Worked replacements on a minibinder for an immunity protein 63 domain

The surface covered here joins two kinds of ground: a greasy, partly aromatic patch on the target's helices, and a more polar, charged stretch along its strands. The target is an immunity protein 63 domain-containing protein from Leptospira, and the binder is an 80-residue minibinder. Both the poses and the verdicts below come from structure prediction; nothing here has been measured in a laboratory.

Target sequence: MKPNTIISQVKKKLQELNVSISISSNLEEEGLCVDKDFWGYYHFKYIERGKASTDRKTKDPNDIFYWLYQSATFENACKYELIHRIEKQDFRRILFEKQLSLLKSIGIEYYERRKKEISDTLVNYPYSDSV
Starting binder sequence: MKKERALELLNEIEREFRKASRAKKPSARRRARRRIRRLIEELAEVMEDKGVVGLLFESGDSVNLAGAKPHFKRLIEELN

In silico complex, binder last:
């Protein structure tokens, strides 16, 4: 599957949920970038100041779909948490719940994958509420 | 001063995440991540424990950090 096809499908789905995503089409634009090399590997990148600062490599287009959806919903959930902040509560609670809700609306496979990632994070960095 | 220190720490954390993501050697990556941990702990202290530590560790690389950066900047602007 071509990177532009993946990006187009992701943008369409996110627009249905009123979730924005920043896609870079060249090294001069800041944002997410997906390309495919000669050997058929996808490269998921973040472009900043003309350089890639992240480069995740995969042959599986489903990883690219997930990483795009995860990034966009994470940013959206950050904005949501700021508006709905609960004093003396670990703000990750609202953030993660919002992100998971968005991902579930996109596809159950993305929800389950993110839920596991969050669970693993919480083993090492449990929620810490103030009293 | 508190806001200025918090912004300095956030900028340094971003630079260290970029170093870690571009590092070729595991030892260099581990050193950068160790510095990131120390900077995050200091930022959380300056910001008075708003879950900053947990979120920045969850960010894990520059992609999630870039998504959360405007949020952290707004939180810093609200410091006394």
């Amino acid at each position: 599957m071509k990177p532009n096809t993946i990006i187009s499908q992701v943008k369409k789905k996110l627009q249905e949920l009123n979730v924005s995503i920043s896609i870079s089409s060249n090294l001069e634009e800041e944002g997410l970038c997906v390309d495919k090399d000669f050997w058929g590997y996808y490269h998921f990148k973040y472009i900043e100041r003309g350089k890639a600062s992240t480069d995740r490599k995969t042959k599986d287009p489903n990883d690219i779909f997930y990483w795009l959806y995860q990034s966009a919903t994470f940013e959206n959930a950050c904005k949501y948490e700021l508006i709905h902040r609960i004093e003396k509560q670990d703000f990750r609670r609202i953030l993660f719940e919002k992100q998971l809700s968005l991902l579930k609306s996109i596809g159950i496979e993305y929800y389950e994958r993110r839920k596991k990632e969050i669970s693993d994070t919480l083993v090492n960095y449990p929620y810490s509420d103030s009293v | 001063m508190k806001k200025e220190r918090a912004l300095e720490l956030l900028n340094e954390i971003e630079r260290e995440f970029r170093k870690a993501s571009r590092a070729k050697k595991p030892s260099a990556r581990r050193r950068a991540r160790r510095r990131i941990r120390r900077l995050i702990e200091e930022l959380a202290e300056v910001m008075e424990d708003k879950g900053v530590v947990g979120l920045l560790f969850e960010s894990g690389d520059s992609v999630n950090l870039a998504g959360a950066k405007p949020h952290f900047k707004r939180l810093i602007e609200e410091l006394n």

In the starting model, binder helix 3 brings L55 to the target's F74, F91 and L95, and E58 to its R114. Helix 4 sets H71 and L75 near the target's C78, L82 and R85, while helix 1 uses R18 and R22 along the strands, around E48 and S53. Each round tests replacements on the incumbent, the best design so far.

Problem. The first round combines L55D, A66W and L75D. L55, on helix 3, rests against the target's F74, F91 and L95; on helix 4, A66 touches Y46 and L75 touches R85. What do two acids and a tryptophan do here?

Solution. Predicted affinity stays about the same, and the incumbent is kept. The model adopts a different pose in which none of the three new side chains holds a lasting target contact. Because the binder has moved, the result says little about how each residue suits its original spot.

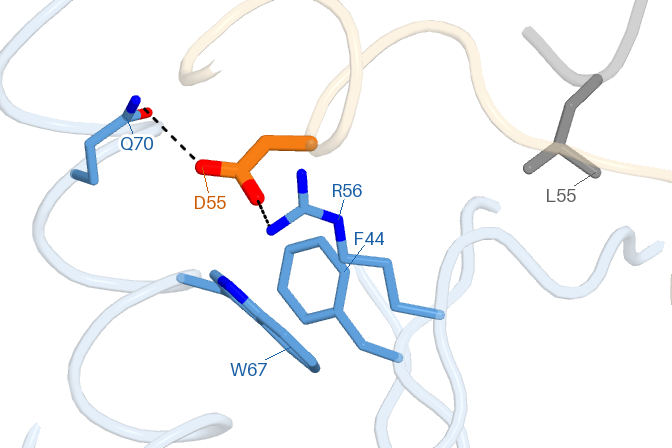
Close-up of L55D, with the old side chain gray, the new one orange and the target's F44, R56, W67 and Q70 blue; the old binder is laid onto the new pose. In every panel, a dashed line is a polar contact in that particular model; some don't hold up in repeat predictions, and the text doesn't count them.

Problem. K50P changes the start of helix 3, where K50 has no lasting contact with the target. Can proline do more?

Solution. The calculation favors it, and K50P is carried forward. P50 now sits against the target's S128. A compact, uncharged side chain probably suits this small neighbor better than a long, charged one, and as the only replacement it earns the credit.

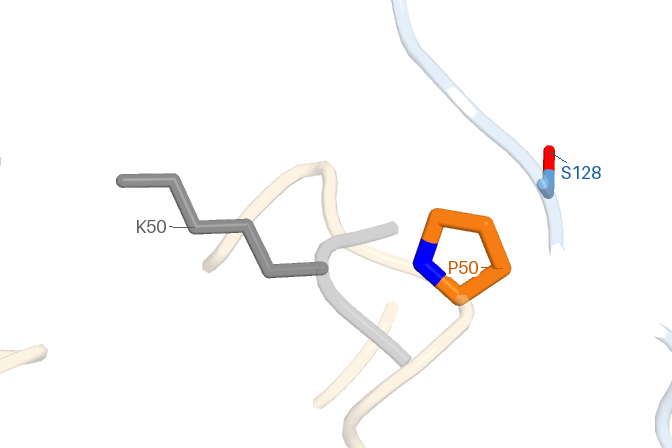
Close-up of K50P with the target's S128, the old binder laid onto the new pose.

Problem. R18F, R22F and L55A are tried together. On helix 1, R18 forms a salt bridge with the target's E48, though close to its R49, and R22 grazes E48, K51, A52 and S53. On helix 3, L55 fills the space among F74, F91, R92, L95 and F96. What if the arginines become aromatic and the leucine shrinks?

Solution. Predicted affinity decreases sharply, and the prediction no longer settles on a trustworthy pose, so no new contacts can be read. The incumbent stays. The round removes two positive charges near E48 and much of a greasy side chain, either of which could plausibly hurt; the combination cannot say which matters more.

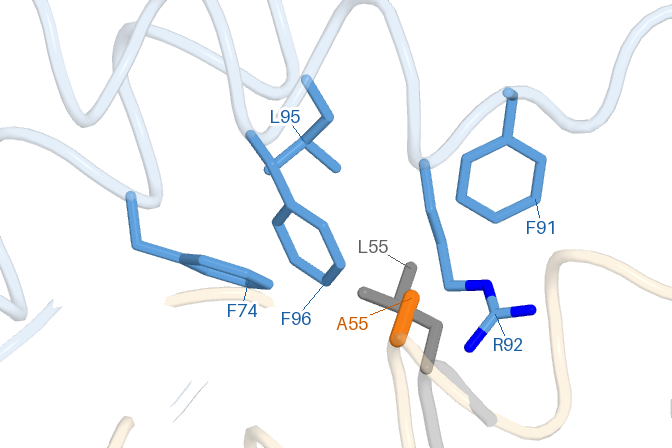
Close-up of L55A with the target's F74, F91, R92, L95 and F96.

Problem. A6G, R37E and F57M come next. A6 on helix 1 and R37 on helix 2 have no lasting target contact, while F57 on helix 3 lies against Y125. Does the trio change the interface?

Solution. It is expected to help, and all three replacements are carried forward. G6 and E37 still touch nothing on the target, and M57 keeps the contact with Y125. Methionine is evidently greasy enough to hold that place, but the contacts do not explain the gain or assign it to one replacement.

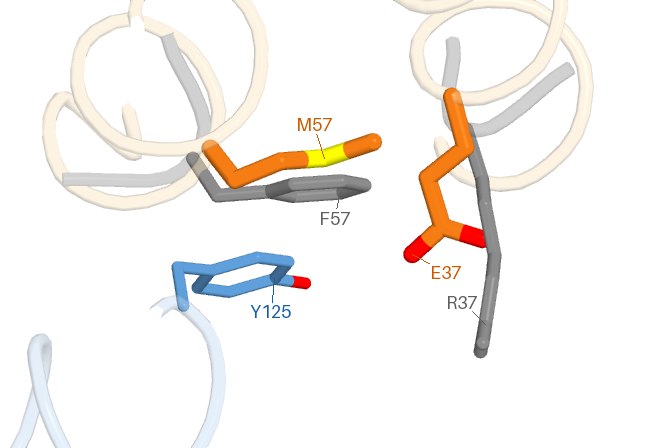
Close-up of F57M and R37E with the target's Y125.

Problem. G67A adds a single methyl group on helix 4, where G67 grazes the target's F74, E75 and C78. Is a little more bulk welcome?

Solution. The calculation disfavors it, so G67 remains. A67 does press against F74 and E75, but V63 elsewhere in the binder loses its contact with Y46. The local gain may cost more than it brings, though the contacts alone do not settle the matter.

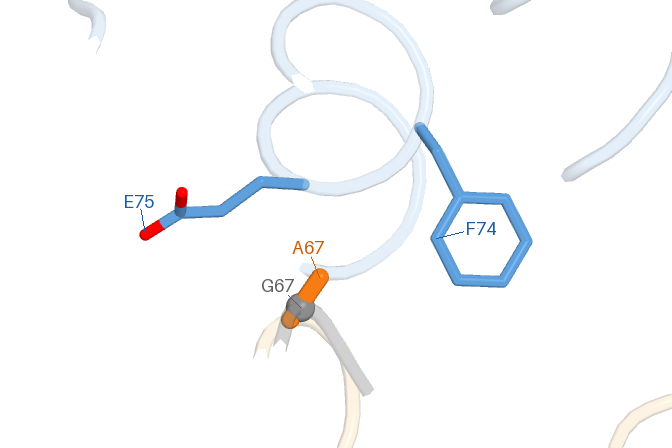
Close-up of G67A with the target's F74 and E75.

Problem. L75H puts a polar ring near the end of helix 4, where L75 lies against the target's L82 and R85. Can histidine replace leucine?

Solution. This replacement is expected to hurt, and L75 is retained. H75 gains a hydrogen bond to R85, and the binder's E78 forms a salt bridge with the same arginine, but contact with L82 disappears, as does V63's with Y46. The likely lesson is that new polar links do not make up for lost greasy contact.

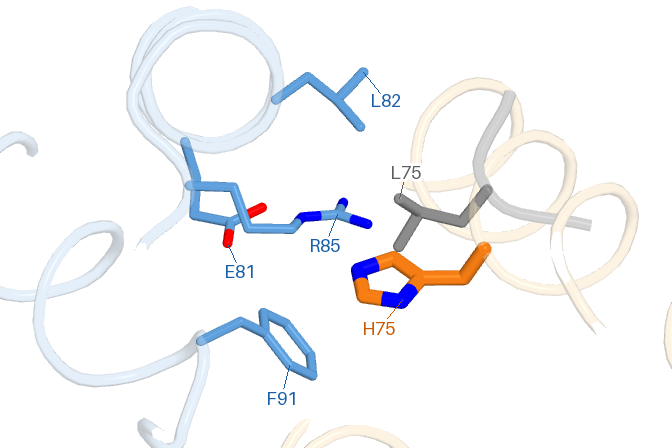
Close-up of L75H with the target's E81, L82, R85 and F91.

Problem. G51A and F72L are paired. G51, on helix 3, grazes the target's D90, F91 and R92; F72, on helix 4, lies against F91. What follows from enlarging one and trimming the other?

Solution. Predicted affinity increases, and both replacements join the incumbent. A51 now rests on F91 and R92, while L72 has no lasting contact. R18 and R22 gain contacts along the strands, and V52 reaches F91, although L55 loses L95 and F96. A51's small greasy surface may help beside F91, but the pair cannot be separated.

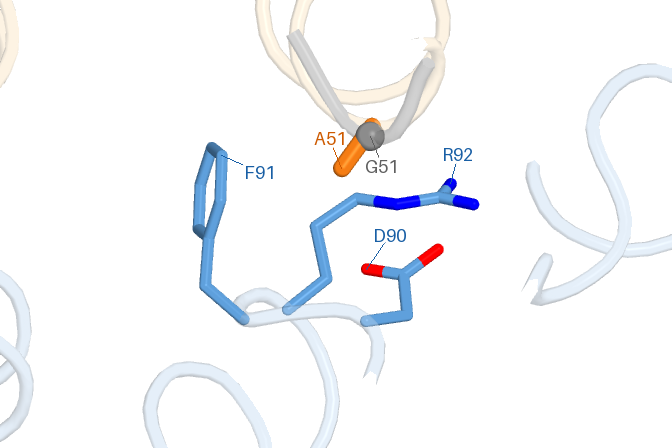
Close-up of G51A with the target's D90, F91 and R92.

Problem. R22A and A51I are made together. R22 hydrogen-bonds to the backbone of the target's A52, despite lying near the like-charged K51; A51 touches F91 and R92. Does a larger side chain at 51 extend the trend?

Solution. Predicted affinity drops by a large margin, no reliable pose emerges, and the incumbent is unchanged. Isoleucine may be too bulky for the space alanine occupies, but losing R22's hydrogen bond could also contribute.

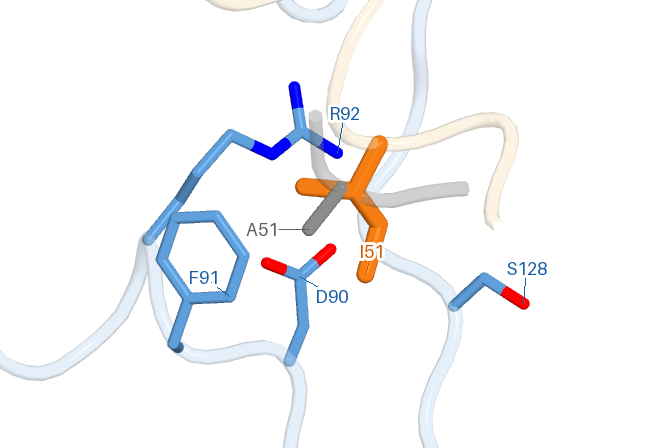
Close-up of A51I with the target's D90, F91, R92 and S128.

Problem. E58D and A66P alter helices 3 and 4. E58 forms a salt bridge with the target's R114 but lies near the like-charged E117; A66 rests against Y46. Will a shorter acid and a proline serve?

Solution. Both are carried forward, as the calculation favors the pair. D58 keeps the salt bridge, hydrogen-bonds to T121 and touches F96; P66 keeps Y46. R22 and S62 lose hydrogen bonds, so the gain is not uniform. The shorter acid perhaps serves R114 with less repulsion from E117, but proline's share is unknown.

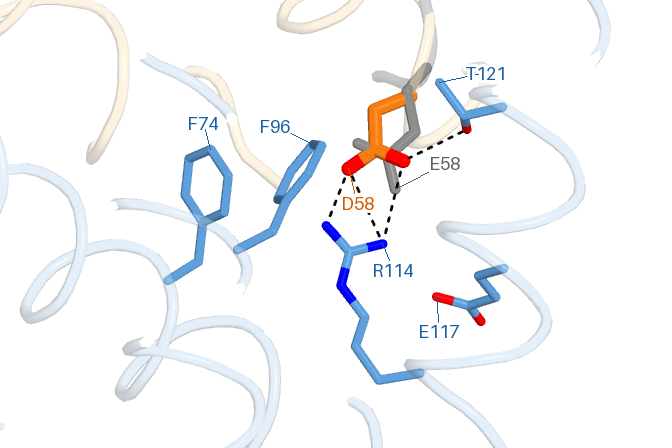
Close-up of E58D with the target's F74, F96, R114, E117 and T121.

Problem. R18K, G67A and H71Y are combined. R18 pairs with the target's E48 and touches S53, G67 grazes F74, E75 and C78, and H71 touches C78, L82 and F91 while hydrogen-bonding to E81. Can these positions be refined?

Solution. There is almost no predicted change, and the incumbent stands. K18 keeps both of its contacts, A67 touches F74 and E75, and Y71 adds L95 and a hydrogen bond to R85. Against that, D58 loses T121 and D61 loses its salt bridge with R56. These losses may offset the gains.

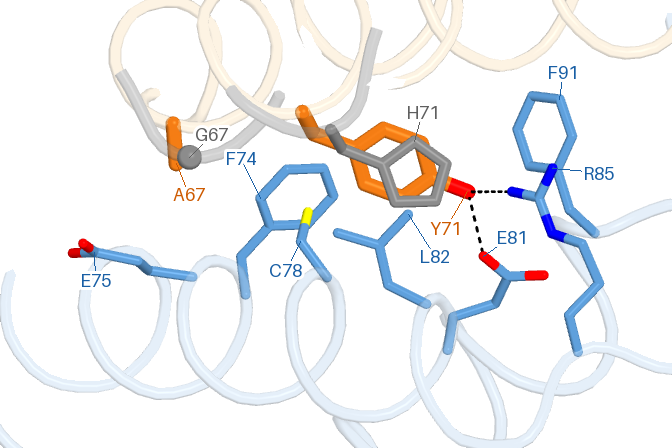
Close-up of H71Y and G67A with the target's F74, E75, C78, E81, L82, R85 and F91.

Problem. K25S, L55F and V63G form the next set. K25, in a loop, touches nothing on the target; L55 lies against F74, F91 and R92; V63, also in a loop, touches F44 and R56. What does this exchange bring?

Solution. Predicted affinity increases, and all three replacements are kept. F55 holds L55's contacts and adds L95, S25 remains idle, and G63 only grazes R56. S62 gains a hydrogen bond to R114, while D61 trades its salt bridge with R56 for a backbone hydrogen bond. A large aromatic side chain plausibly suits the patch around F74 and F91, though the other two changes came with it.

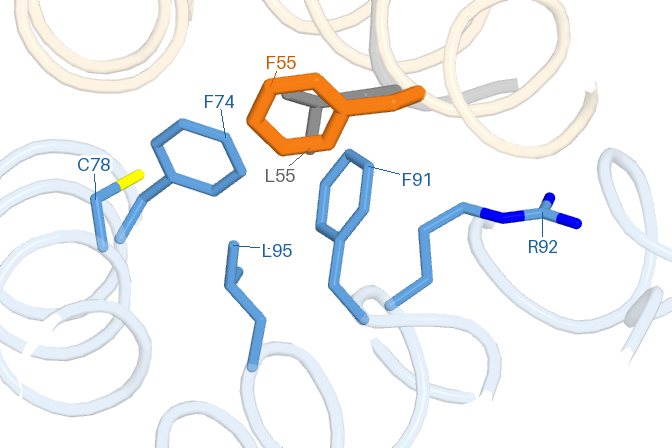
Close-up of L55F with the target's F74, C78, F91, R92 and L95.

Problem. E12Q, R18K and G67A are tested. E12 on helix 1 has no lasting target contact, R18 now touches only S53, and G67 grazes F74 and C78. Do they improve the new incumbent?

Solution. The calculation finds them roughly neutral, and none is adopted. K18 bonds with E48 but also sits near the like-charged R49; A67 touches F74 and E75, and Q12 touches nothing. A68 loses F74 and K69 loses its salt bridge with E48, so charge pairing seems to be moved around more than added.

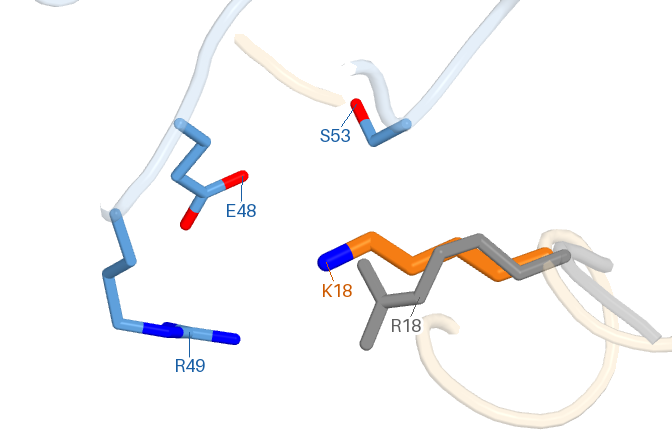
Close-up of R18K with the target's E48, R49 and S53.

Problem. V52L, D58R and S62T all fall on helix 3. V52 grazes the target's F91; D58 holds a salt bridge with R114 and touches F96 and T121; S62 hydrogen-bonds to R114 and, through its backbone, to Q70. Can the acid be reversed to a base?

Solution. The set is strongly disfavored, and the incumbent remains. L52 does rest on F91, and R58 reaches T121, but the salt bridge is gone. T62 has only a backbone hydrogen bond to R56. Placing a positive charge where an acid faced R114 is a likely cause, though not an isolated one.

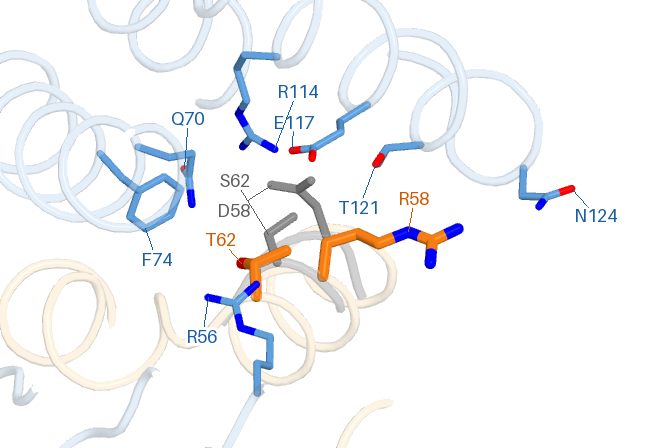
Close-up of D58R and S62T with the target's R56, Q70, F74, R114, E117, T121 and N124.

Problem. R18K and S62T are tried without a change at 58. R18 touches the target's S53; S62 hydrogen-bonds to R114 and, through its backbone, to Q70. How much do these two matter?

Solution. Predicted affinity holds about level, so the incumbent is not replaced. K18 keeps S53, while T62 swaps both hydrogen bonds for one from its backbone to R56. Both replacements are conservative in charge or polarity, which may be why so little changes.

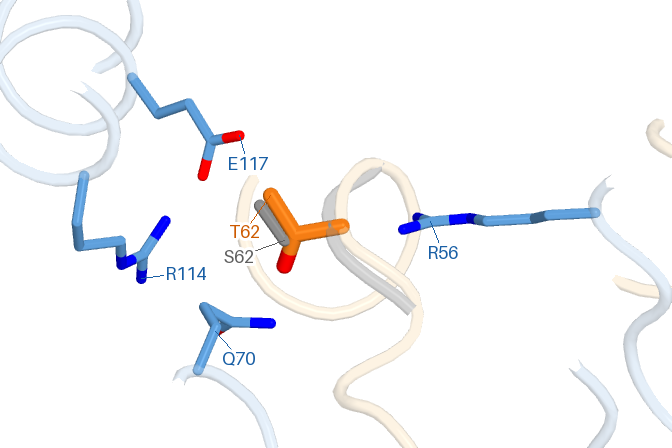
Close-up of S62T with the target's R56, Q70, R114 and E117.

Problem. S62T now accompanies G67A. S62 has the same links to the target's Q70 and R114, and G67 grazes F74 and C78. Does this pairing behave differently?

Solution. It makes no clear difference to the prediction, and both original residues stay. T62 again has its backbone hydrogen bond to R56, and A67 touches F74 and E75, but neighboring A68 loses F74. The added methyl may simply take over contact that A68 had supplied.

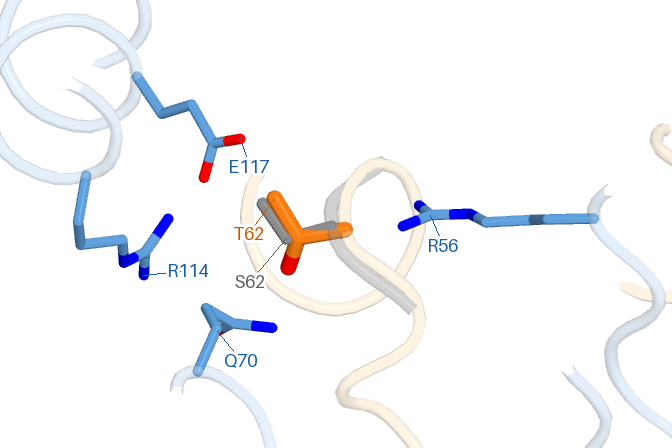
Close-up of S62T with the target's R56, Q70, R114 and E117.

Problem. V52F enlarges a helix 3 residue that only grazes the target's F91. Will a ring reach it better?

Solution. This is expected to hurt, and V52 stays. F52 still only grazes F91. Helix 1 gains hydrogen bonds, but D49 loses F91, S62 loses R114 and K69 loses E48. The extra bulk buys no firmer contact and may disturb its surroundings.

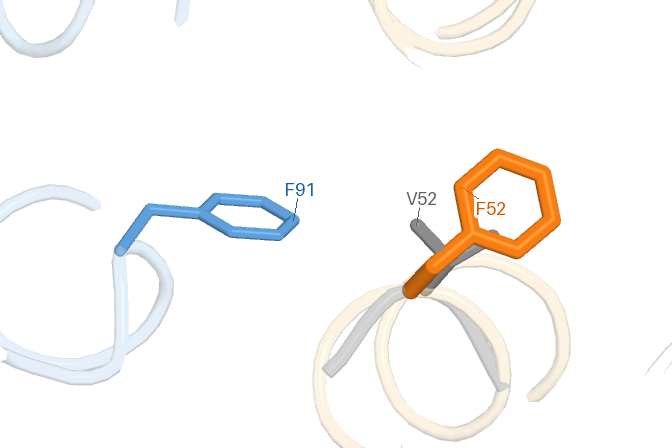
Close-up of V52F with the target's F91.

Problem. G63W and N64W place two large rings where helix 4 begins. G63 grazes the target's R56; N64 hydrogen-bonds to Q70 and rests against F74. Is there room to gain?

Solution. Predicted affinity decreases, and the incumbent is retained. W63 finds no lasting contact, while W64 merely brushes Y46, S53 and T54. F55 gains C78, but R18 loses S53 and A51 loses D90. Tryptophan probably cannot replace N64's polar link to Q70, although the two changes are not separated.

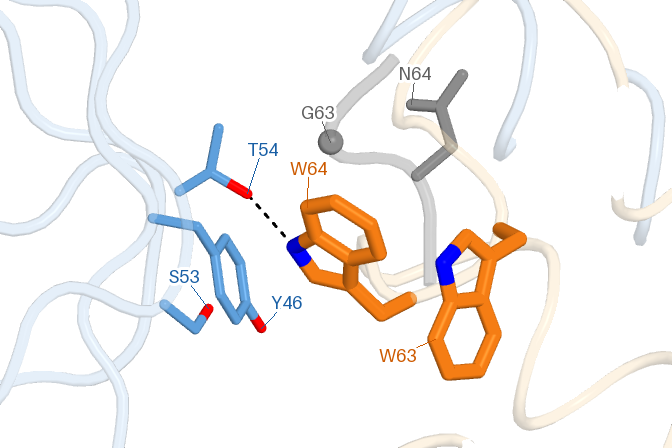
Close-up of N64W and G63W with the target's Y46, S53 and T54, the old binder laid onto the new pose.

Problem. E14D and R74K are two like-for-like replacements. E14, on helix 1, lies near the like-charged E48 of the target; R74, on helix 4, touches L82. Does side-chain length matter?

Solution. Little changes in the prediction, and the incumbent stands. D14 remains near E48 and K74 keeps L82, though A51 loses D90. Since both replacements preserve charge, a near-neutral result is plausible.

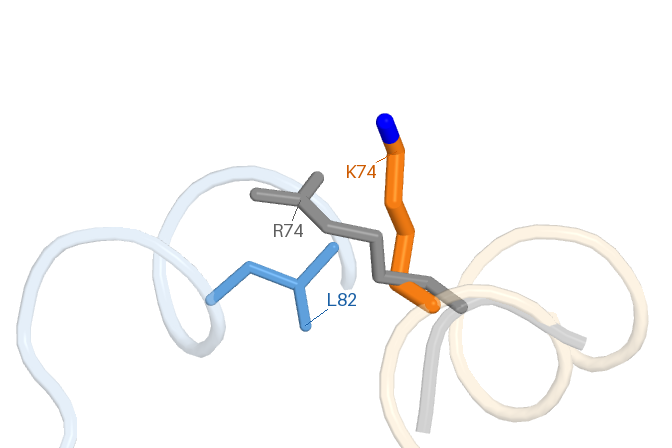
Close-up of R74K with the target's L82.

The last incumbent is therefore the one set by K25S+L55F+V63G. Relative to the start it carries A6G, K25S, R37E, K50P, G51A, L55F, F57M, E58D, V63G, A66P and F72L, and its predicted affinity is far higher.

Final binder sequence: MKKERGLELLNEIEREFRKASRAKSPSARRRARRRIERLIEELAEVMEDPAVVGFLMDSGDSGNLPGAKPHLKRLIEELN

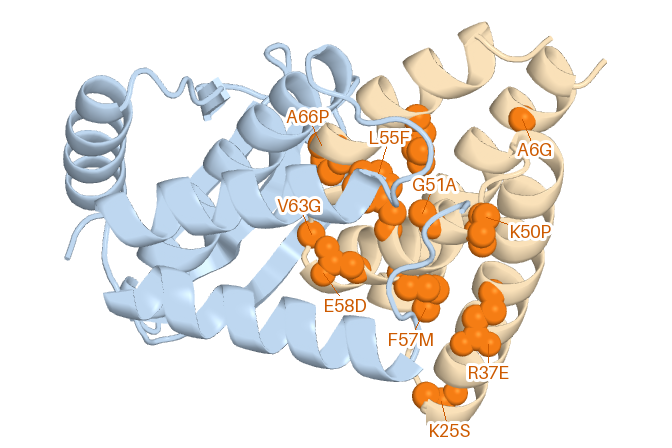
The whole final complex, with the target pale blue, the binder pale orange and the side chains that differ from the start as orange spheres.

What this target wants, as the predictions have it, is a greasy core with well-placed charges around it. Position 55 carries the center: a large hydrophobic side chain, phenylalanine in the best design, facing the target's F74, F91, R92 and L95. Leucine at 75 is favored over histidine against L82 and R85, and methionine at 57 is enough to hold Y125. Around the core, an acid at 58 should face R114, and the predictions warn against a base there. A polar N64 appears to suit Q70, while P66 keeps contact with Y46.

Size needs restraint at the edges. Proline at 50 is the clearest single gain; alanine at 51 and valine at 52 look safer than bulkier choices, and glycine at 63 safer than tryptophan. G67A hurts alone in an early background and is about neutral in later combinations, so glycine is the cautious choice. Lysine and arginine at 18, like serine and threonine at 62, look nearly interchangeable. Most of these lessons come from replacements made together, so they are best treated as leads to test one at a time.